# Mutating a nanobody against a death-on-curing family toxin

The target was a death-on-curing family toxin from a type II toxin-antitoxin system of an unclassified Methylobacterium.

Target sequence: MEGDPEQPIWFSPDQIERLNEMVVAETGENHLVLSHDLLAGAMARPVNLFLYEAITDIIVLGVRLIEALGKNHCFQQGNKRTAFVAGIAFMRNNGVQIDLADKVENADLIERLITGEASAEDVVARCRAARMAA

Starting nanobody (VHH): QVQLVESGGGLVQPGRSLRLSCAASGYTSIDIFAAWYRQAPGKQRELVASILILGPDRYADSVKGRFTISRDNGKNTVYLQMNSLKPEDTAVYYCNVGLGDYWGQGTQVTVSS

The predicted pose of the binder on its target:
């Protein structure tokens, strides 16, 4: 296949389900997948950006994964934290490491992204500024 | 190609210590998730300890205060320090990375007098 762009390493729905289980266990919350279809749909959104809009920027794709998972309410509990961890893990797994020392600031950023008070572009810019050298 | 090489298992007396190592090679990043599971004969596999990016280390209640999970990202290696070993810790110990996708072959730990 000539000219095909390098494909990001994507997570499977099973991996995100296991991630939610780990996340909610930290707080004693319940792990329950409310809709496998909604989960698959959320995870497909950055894939569709890559395939149909030619978005290859790993930070952009990771932020869109956070947004999709956070808004889709796929799990009974832990949706925002699962979304945040999934996006950061996606970026890391694709060679991008972001400095995440301040948990309060990170939680506020993700809340604002999911409510629409911060744009995906603003969150992308924050991630670029926080990117660590390899 | 992901390969996990576990080491450090063996036969030890109760009250002694062992350190398990799991060296990963290939493109899997242990920075995201790493875990140790164990399975004793006739029992289901259970989580012993895990590290998740952005989360605290997690331990099974039966090992809290005795076991410590750690990693060295520069060496792409996960460790399990097992102190104050008891006969009930006897099991095959498995390293897991890639959010459940990659498993080691297992290393036997036997705690017996």
């Amino acid at each position: 296949m000539e000219g095909d762009p390098e494909q990001p390493i994507w997570f499977s729905p099973d991996q995100i389900e296991r991630l939610n289980e780990m996340v909610v266990a930290e707080t004693g919350e319940n792990h329950l997948v409310l809709s496998h279809d909604l989960l698959a749909g959320a995870m497909a959104r950055p894939v569709n950006l890559f395939l149909y809009e030619a978005i290859t920027d790993i930070i952009v794709l990771g932020v869109r994964l956070i947004e999709a998972l956070g808004k889709n309410h796929c799990f009974q509990q832990g949706n925002k934290r699962t979304a945040f961890v999934a996006g950061i893990a996606f970026m890391r797994n694709n060679g991008v490491q972001i400095d995440l020392a301040d948990k309060v600031e990170n939680a506020d950023l993700i809340e604002r992204l999911i409510t629409g008070e911060a744009s995906a572009e603003d969150v992308v810019a924050r991630c670029r500024a926080a990117r660590m050298a390899a | 190609q992901v390969q996990l090489v576990e080491s450090g298992g063996g036969l030890v007396q109760p009250g002694r210590s062992l350190r398990l190592s799991c060296a990963a090679s290939g493109y899997t990043s242990i920075d995201i998730f790493a875990a140790w599971y164990r399975q004793a004969p006739g029992k289901q596999r259970e989580l012993v300890a895990s590290i998740l990016i952005l989360g605290p280390d997690r331990y099974a209640d039966s090992v809290k205060g005795r076991f410590t999970i750690s990693r060295d990202n520069g060496k792409n290696t996960v460790y399990l320090q097992m102190n104050s070993l008891k006969p009930e810790d006897t099991a095959v110990y498995y390293c897991n990375v890639g959010l459940g996708d990659y498993w080691g072959q297992g290393t036997q730990v036997t705690v017996s007098s």

Residues are numbered sequentially along each chain, not by an antibody scheme. The site on the toxin was mostly helical, with one stretch running from Q15 to E26 and another from R81 to N93, joined by loop residues F11 and L100. It mixed hydrophobic side chains, such as M22, F84, V85 and I88, with charged ones, such as R18, E26 and R92.

Each variant was compared with its parent, the best design up to that point. All structures and effects on binding were computational predictions, not measurements.

## L54I

In CDR2 of the nanobody, L54 lay against toxin residues F84, V85, I88 and L100. Replacing it with isoleucine gave a poorer predicted binder, and the variant had no reliable pose. Isoleucine is similarly hydrophobic but branches closer to the backbone, so this patch may be sensitive to shape.

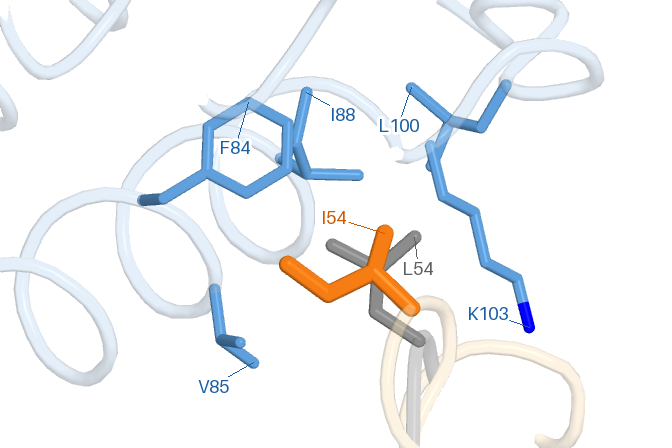
L54I is shown with the old side chain in gray, the new one in orange, and toxin residues F84, V85, I88, L100 and K103 in blue. The close-ups each come from a single predicted structure, whose polar contacts are dashed; the text goes by what most predictions agree on, which may be fewer bonds.

## R58H

Histidine replaced CDR2 residue R58, which rested on the toxin's A25. The variant ranked worse. Its placement was uncertain, but a short ring may be unable to follow the toxin surface as a long, flexible arginine can.

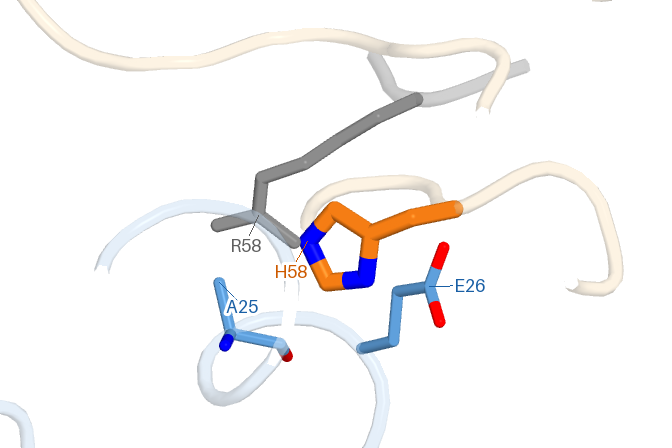
R58H is shown beside toxin residues A25 and E26.

## L54P

The nanobody's L54, in contact with toxin F84, V85, I88 and L100, was changed to proline. This was predicted to be damaging, and no dependable complex emerged. Proline has less reach than leucine and constrains the backbone, either of which could have disturbed the fit.

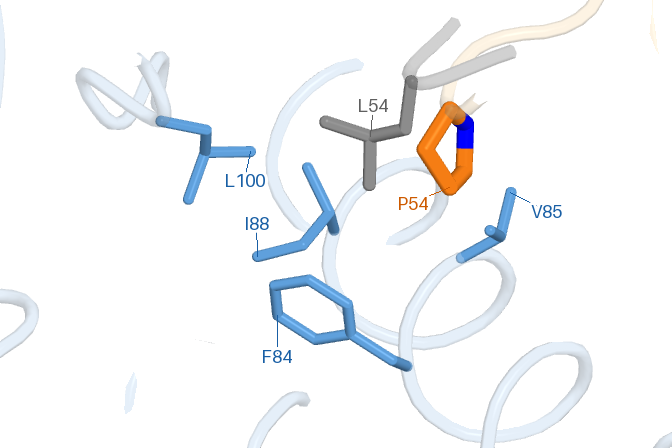
L54P is laid onto the parent's pose, with toxin residues F84, V85, I88 and L100.

## S29G

S29 in CDR1, which only grazed toxin R92 and N93, became glycine. The variant ranked higher and became the parent.

G29 itself only brushed toxin N93. Elsewhere, nanobody I53 gained packing against toxin R92 and nanobody L99 against toxin M22, while nanobody D101 lost its packing on toxin Q15. The benefit was probably indirect: glycine permits more backbone conformations and may have let the loops settle differently.

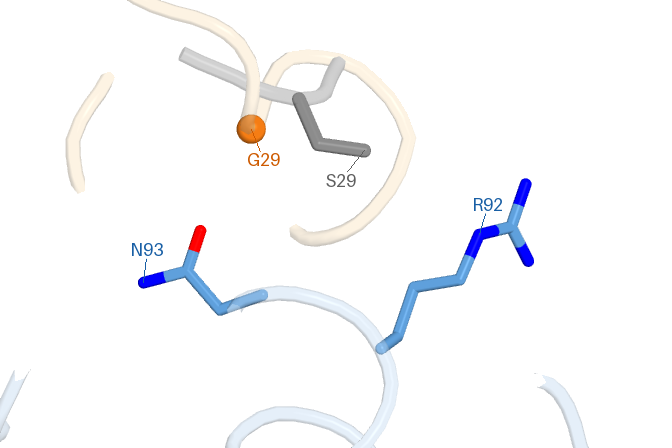
S29G is shown near toxin residues R92 and N93.

## G98Q

Glutamine was introduced at G98 in CDR3, whose backbone formed a hydrogen bond with toxin Q15. The variant ranked far below the S29G parent and could not be placed with confidence. A backbone this close to the target may leave no room for a side chain.

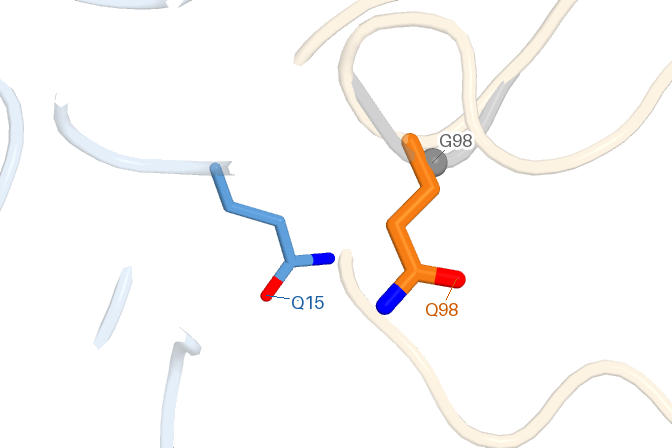
G98Q is laid onto the parent's pose beside toxin Q15.

## L54I on the S29G parent

Isoleucine again replaced nanobody L54, which still touched toxin F84, V85, I88 and L100. In this background the variant was predicted to bind far more weakly, again without a trustworthy pose. The change in CDR1 had apparently not made room for a differently branched side chain here.

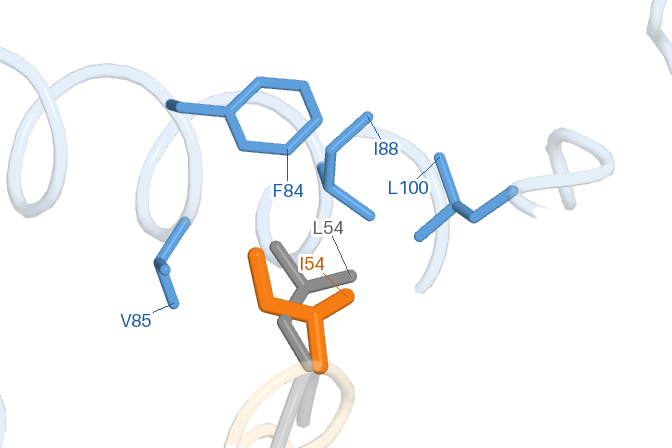
L54I is shown among toxin residues F84, V85, I88 and L100.

## F33I

F33 in CDR1 packed against toxin M22. Mutating it to isoleucine produced a far poorer predicted binder whose position on the toxin was unclear. Aromatic rings pair well with methionine, and the smaller isoleucine probably could not supply the same broad face.

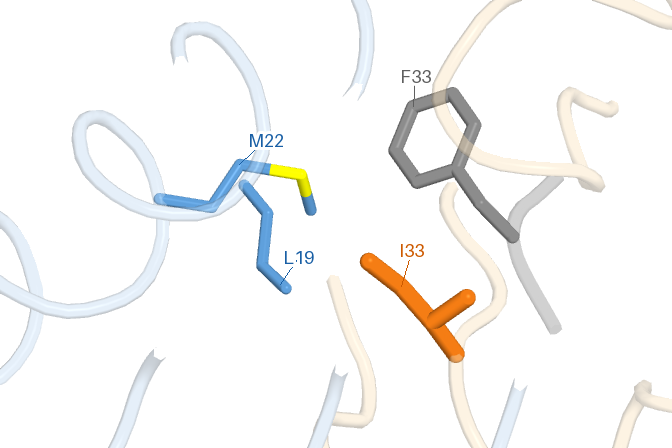
F33I is shown with toxin residues L19 and M22.

## L99S

Serine replaced CDR3 residue L99, which lay against toxin F11, Q15 and M22 and hydrogen-bonded through its backbone to toxin R18. The mutation was predicted to be severely damaging, and left no reliable pose. Serine could in principle keep the backbone bond, so lost hydrophobic packing was the likelier cause.

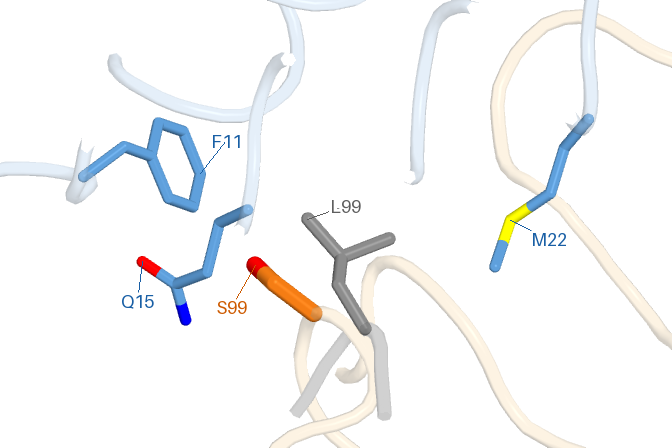
L99S is laid onto the parent's pose, with toxin residues F11, Q15 and M22.

## I32V

I32 in CDR1, which touched toxin A89 and N93 in the parent, was shortened to valine. The variant ranked far better, and S29G/I32V was carried forward.

V32 packed against toxin A89 and R92, and nanobody D101 regained its packing on toxin Q15. Valine keeps isoleucine's branching with one carbon fewer, which may have let the nanobody sit more comfortably against the helix. These modest contact changes do not fully explain so large a gain.

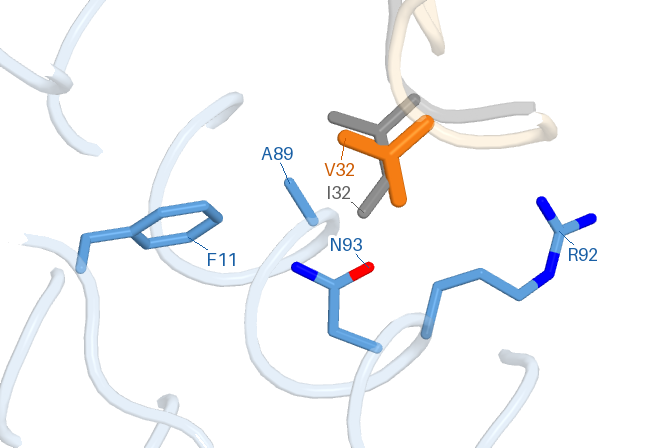
I32V is shown with toxin residues F11, A89, R92 and N93.

## L54S

In the new parent, nanobody L54 made a backbone hydrogen bond to toxin R81 as well as touching toxin F84, V85, I88 and L100. With serine in its place, the design ranked far lower and had no well-defined binding mode. A small polar group would probably leave this hydrophobic patch poorly covered.

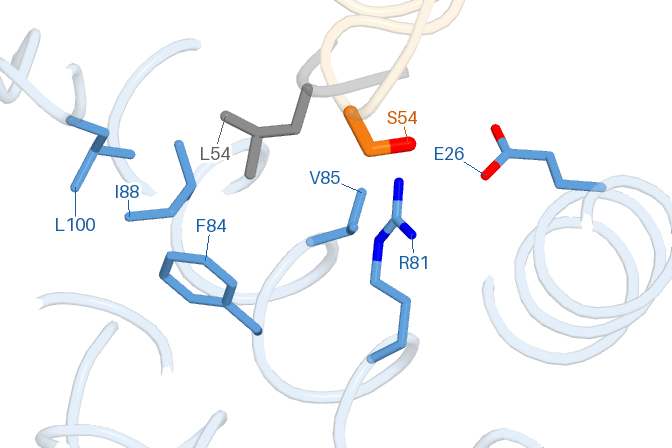
L54S is laid onto the parent's pose, with toxin residues E26, R81, F84, V85, I88 and L100.

## L99D

Aspartate replaced nanobody L99, the leucine lying on toxin F11, Q15 and M22. Predicted binding was far weaker, and the geometry of the complex was uncertain. Although toxin R18 offered a positive charge nearby, it probably could not offset putting a carboxylate where a nonpolar side chain had packed.

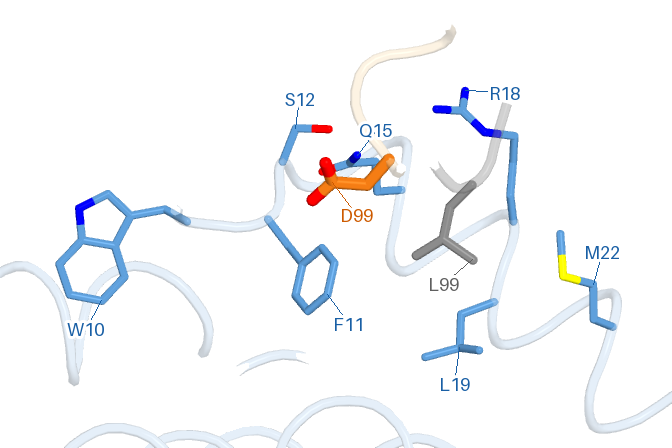
L99D is laid onto the parent's pose, with toxin residues including F11, Q15, R18 and M22.

## L99F

The same CDR3 leucine, with its contacts to toxin F11, Q15 and M22, was exchanged for phenylalanine. The variant ranked far worse and yielded no convincing pose. Together with the serine and aspartate results, this suggested that the position needs leucine's size and shape as well as its hydrophobicity.

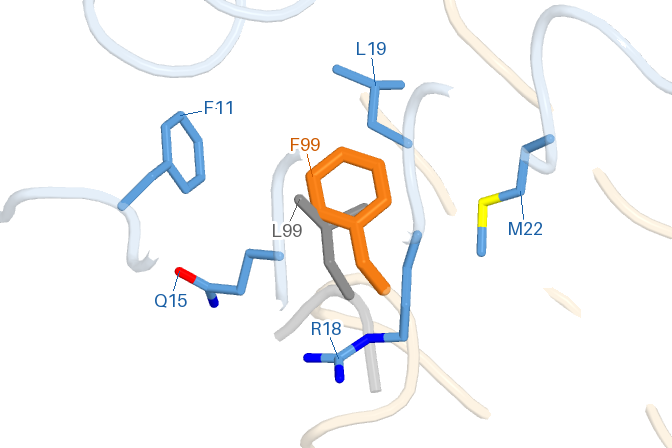
L99F is shown with toxin residues F11, Q15, R18, L19 and M22.

## V32Y

Nanobody V32, seated against toxin A89 and R92, became tyrosine. The result was a far poorer predicted binder, for which no contacts could be assigned reliably. Valine had outranked both isoleucine and tyrosine, as would be expected if space against this helix were limited.

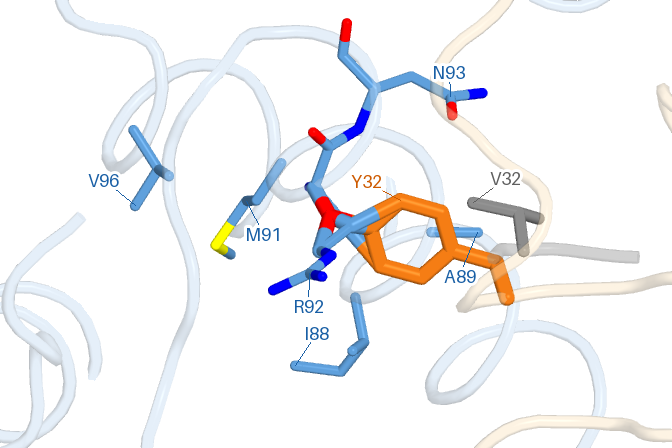
V32Y is shown with toxin residues including I88, A89, R92 and N93.

## I53L

I53 in CDR2 also touched toxin A89 and R92. Changing it to leucine was predicted to be highly damaging, and the nanobody's placement became doubtful. The two side chains are isomers, so the loss probably reflected branching, which affects both packing and backbone preference.

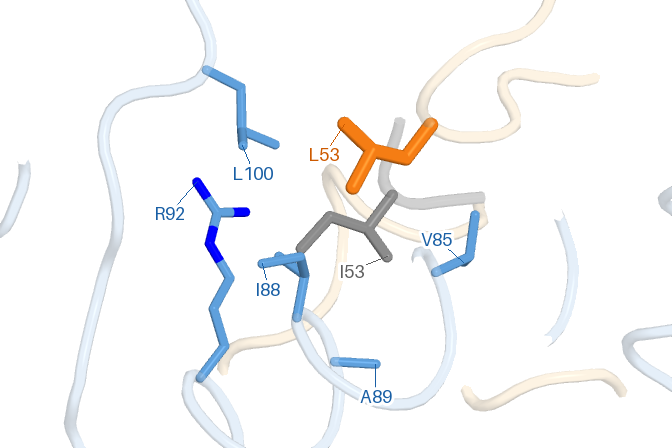
I53L is shown with toxin residues V85, I88, A89, R92 and L100.

## R58F

Phenylalanine replaced nanobody R58, which by now made only glancing contact with toxin M22, A25 and E26. The variant ranked far lower, with no secure pose. Such light contacts do not explain the size of the loss. Since histidine had also ranked worse, arginine's flexibility or its charge near toxin E26 may have mattered.

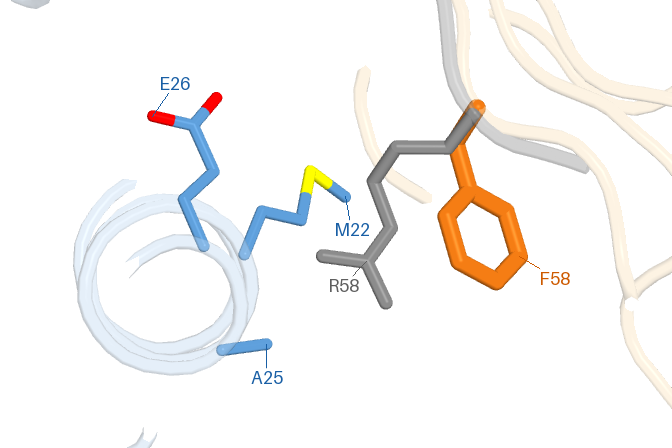
R58F is laid onto the parent's pose, with toxin residues M22, A25 and E26.

## D101H

D101 in CDR3 formed a salt bridge with toxin R18, and both hydrogen-bonded to and packed against toxin Q15. With histidine there, the nanobody was predicted to bind more weakly.

The pose shifted, and H101 lay against toxin I9 instead. Nanobody Y27 gained a hydrogen bond and packing with toxin N93, nanobody I53 moved from toxin A89 and R92 to V85, and nanobody D31 lost its packing on toxin R92. The new contacts apparently did not make up for losing the carboxylate's interactions.

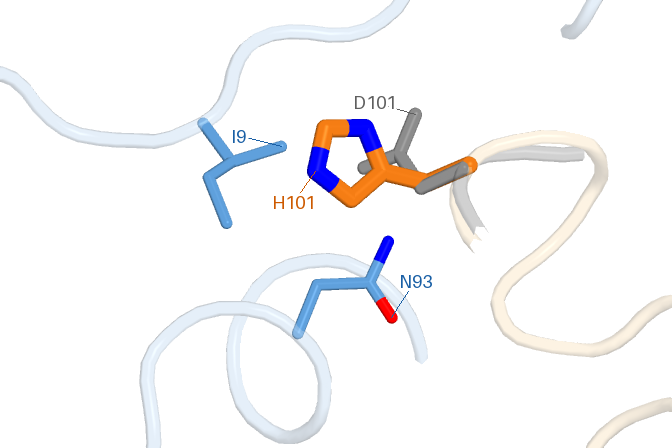
D101H is shown with the parent laid onto the new pose, beside toxin residues I9 and N93.

## G98R

Nanobody G98, hydrogen-bonded through its backbone to toxin Q15, was changed to arginine. The variant ranked far worse and could not be positioned reliably. As with glutamine, a long side chain may have crowded the interface or disfavored a loop conformation open to glycine.

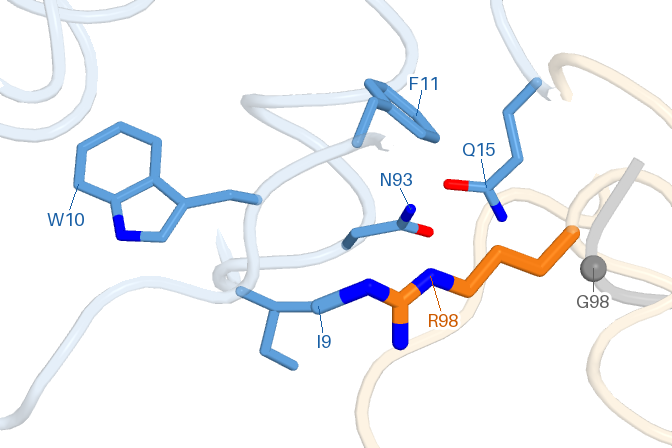
G98R is shown with toxin residues I9, W10, F11, Q15 and N93.

## G55S

Serine replaced G55 in CDR2, which only skimmed toxin E26 and R81. The mutation was predicted to be advantageous and was kept. S55 formed hydrogen bonds with both toxin residues. A hydroxyl can donate and accept such bonds, which probably suited a position between an acidic and a basic side chain.

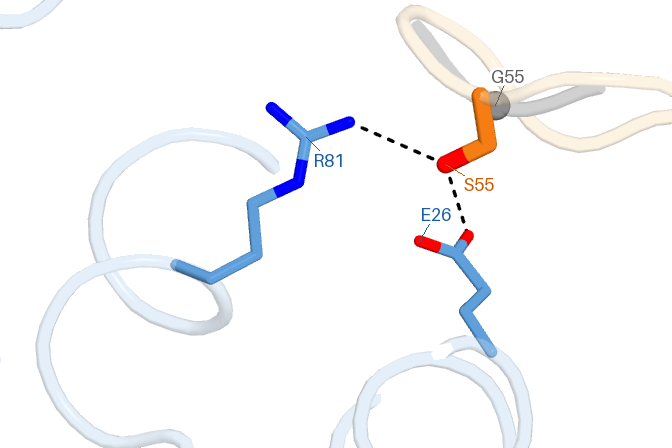
G55S is shown with toxin residues E26 and R81.

## S29G/I32V/G55S

The best design overall carried S29G/I32V/G55S. It ranked far higher than the starting nanobody, and its interface was predicted with confidence.

Final sequence: QVQLVESGGGLVQPGRSLRLSCAASGYTGIDVFAAWYRQAPGKQRELVASILILSPDRYADSVKGRFTISRDNGKNTVYLQMNSLKPEDTAVYYCNVGLGDYWGQGTQVTVSS

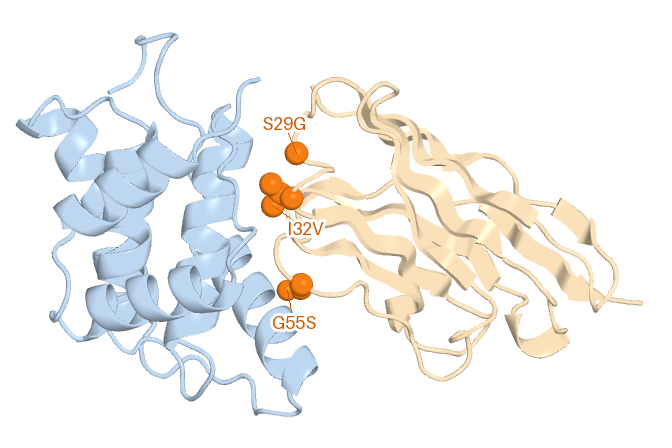
The whole final complex is shown with the toxin in pale blue, the nanobody in pale orange, and the side chains changed by S29G/I32V/G55S as orange spheres.

## What this toxin wants from a binder

The predictions favored closely fitted hydrophobic side chains at the core of the interface. Nanobody L54 covered toxin F84, V85, I88 and L100, while nanobody L99 covered toxin F11, Q15 and M22, and leucine outranked every replacement tried at either position. Nanobody F33 and L52 added packing around toxin M22, although L52 was never varied. Near toxin A89 and R92, the preference was for a compact valine at nanobody position 32 and isoleucine at 53.

Around this core, the favored design matched the toxin's polar groups. Nanobody D101 paired with toxin Q15 and R18, and nanobody S55 with toxin E26 and R81. Nanobody D31, also never varied, formed a salt bridge with toxin R92. Glycine was preferred at nanobody positions 29 and 98, and arginine at 58, even though residues 29 and 58 made little direct contact.

The predictions argued against long side chains at nanobody position 98, added bulk at 32, rings at 58, polar replacements for L54 or L99, and loss of the aromatic ring at 33 or the acid at 101. Even swaps between leucine and isoleucine ranked worse at 53 and 54. The changes they favored were small adjustments of size or polarity that left these two anchoring leucines in place.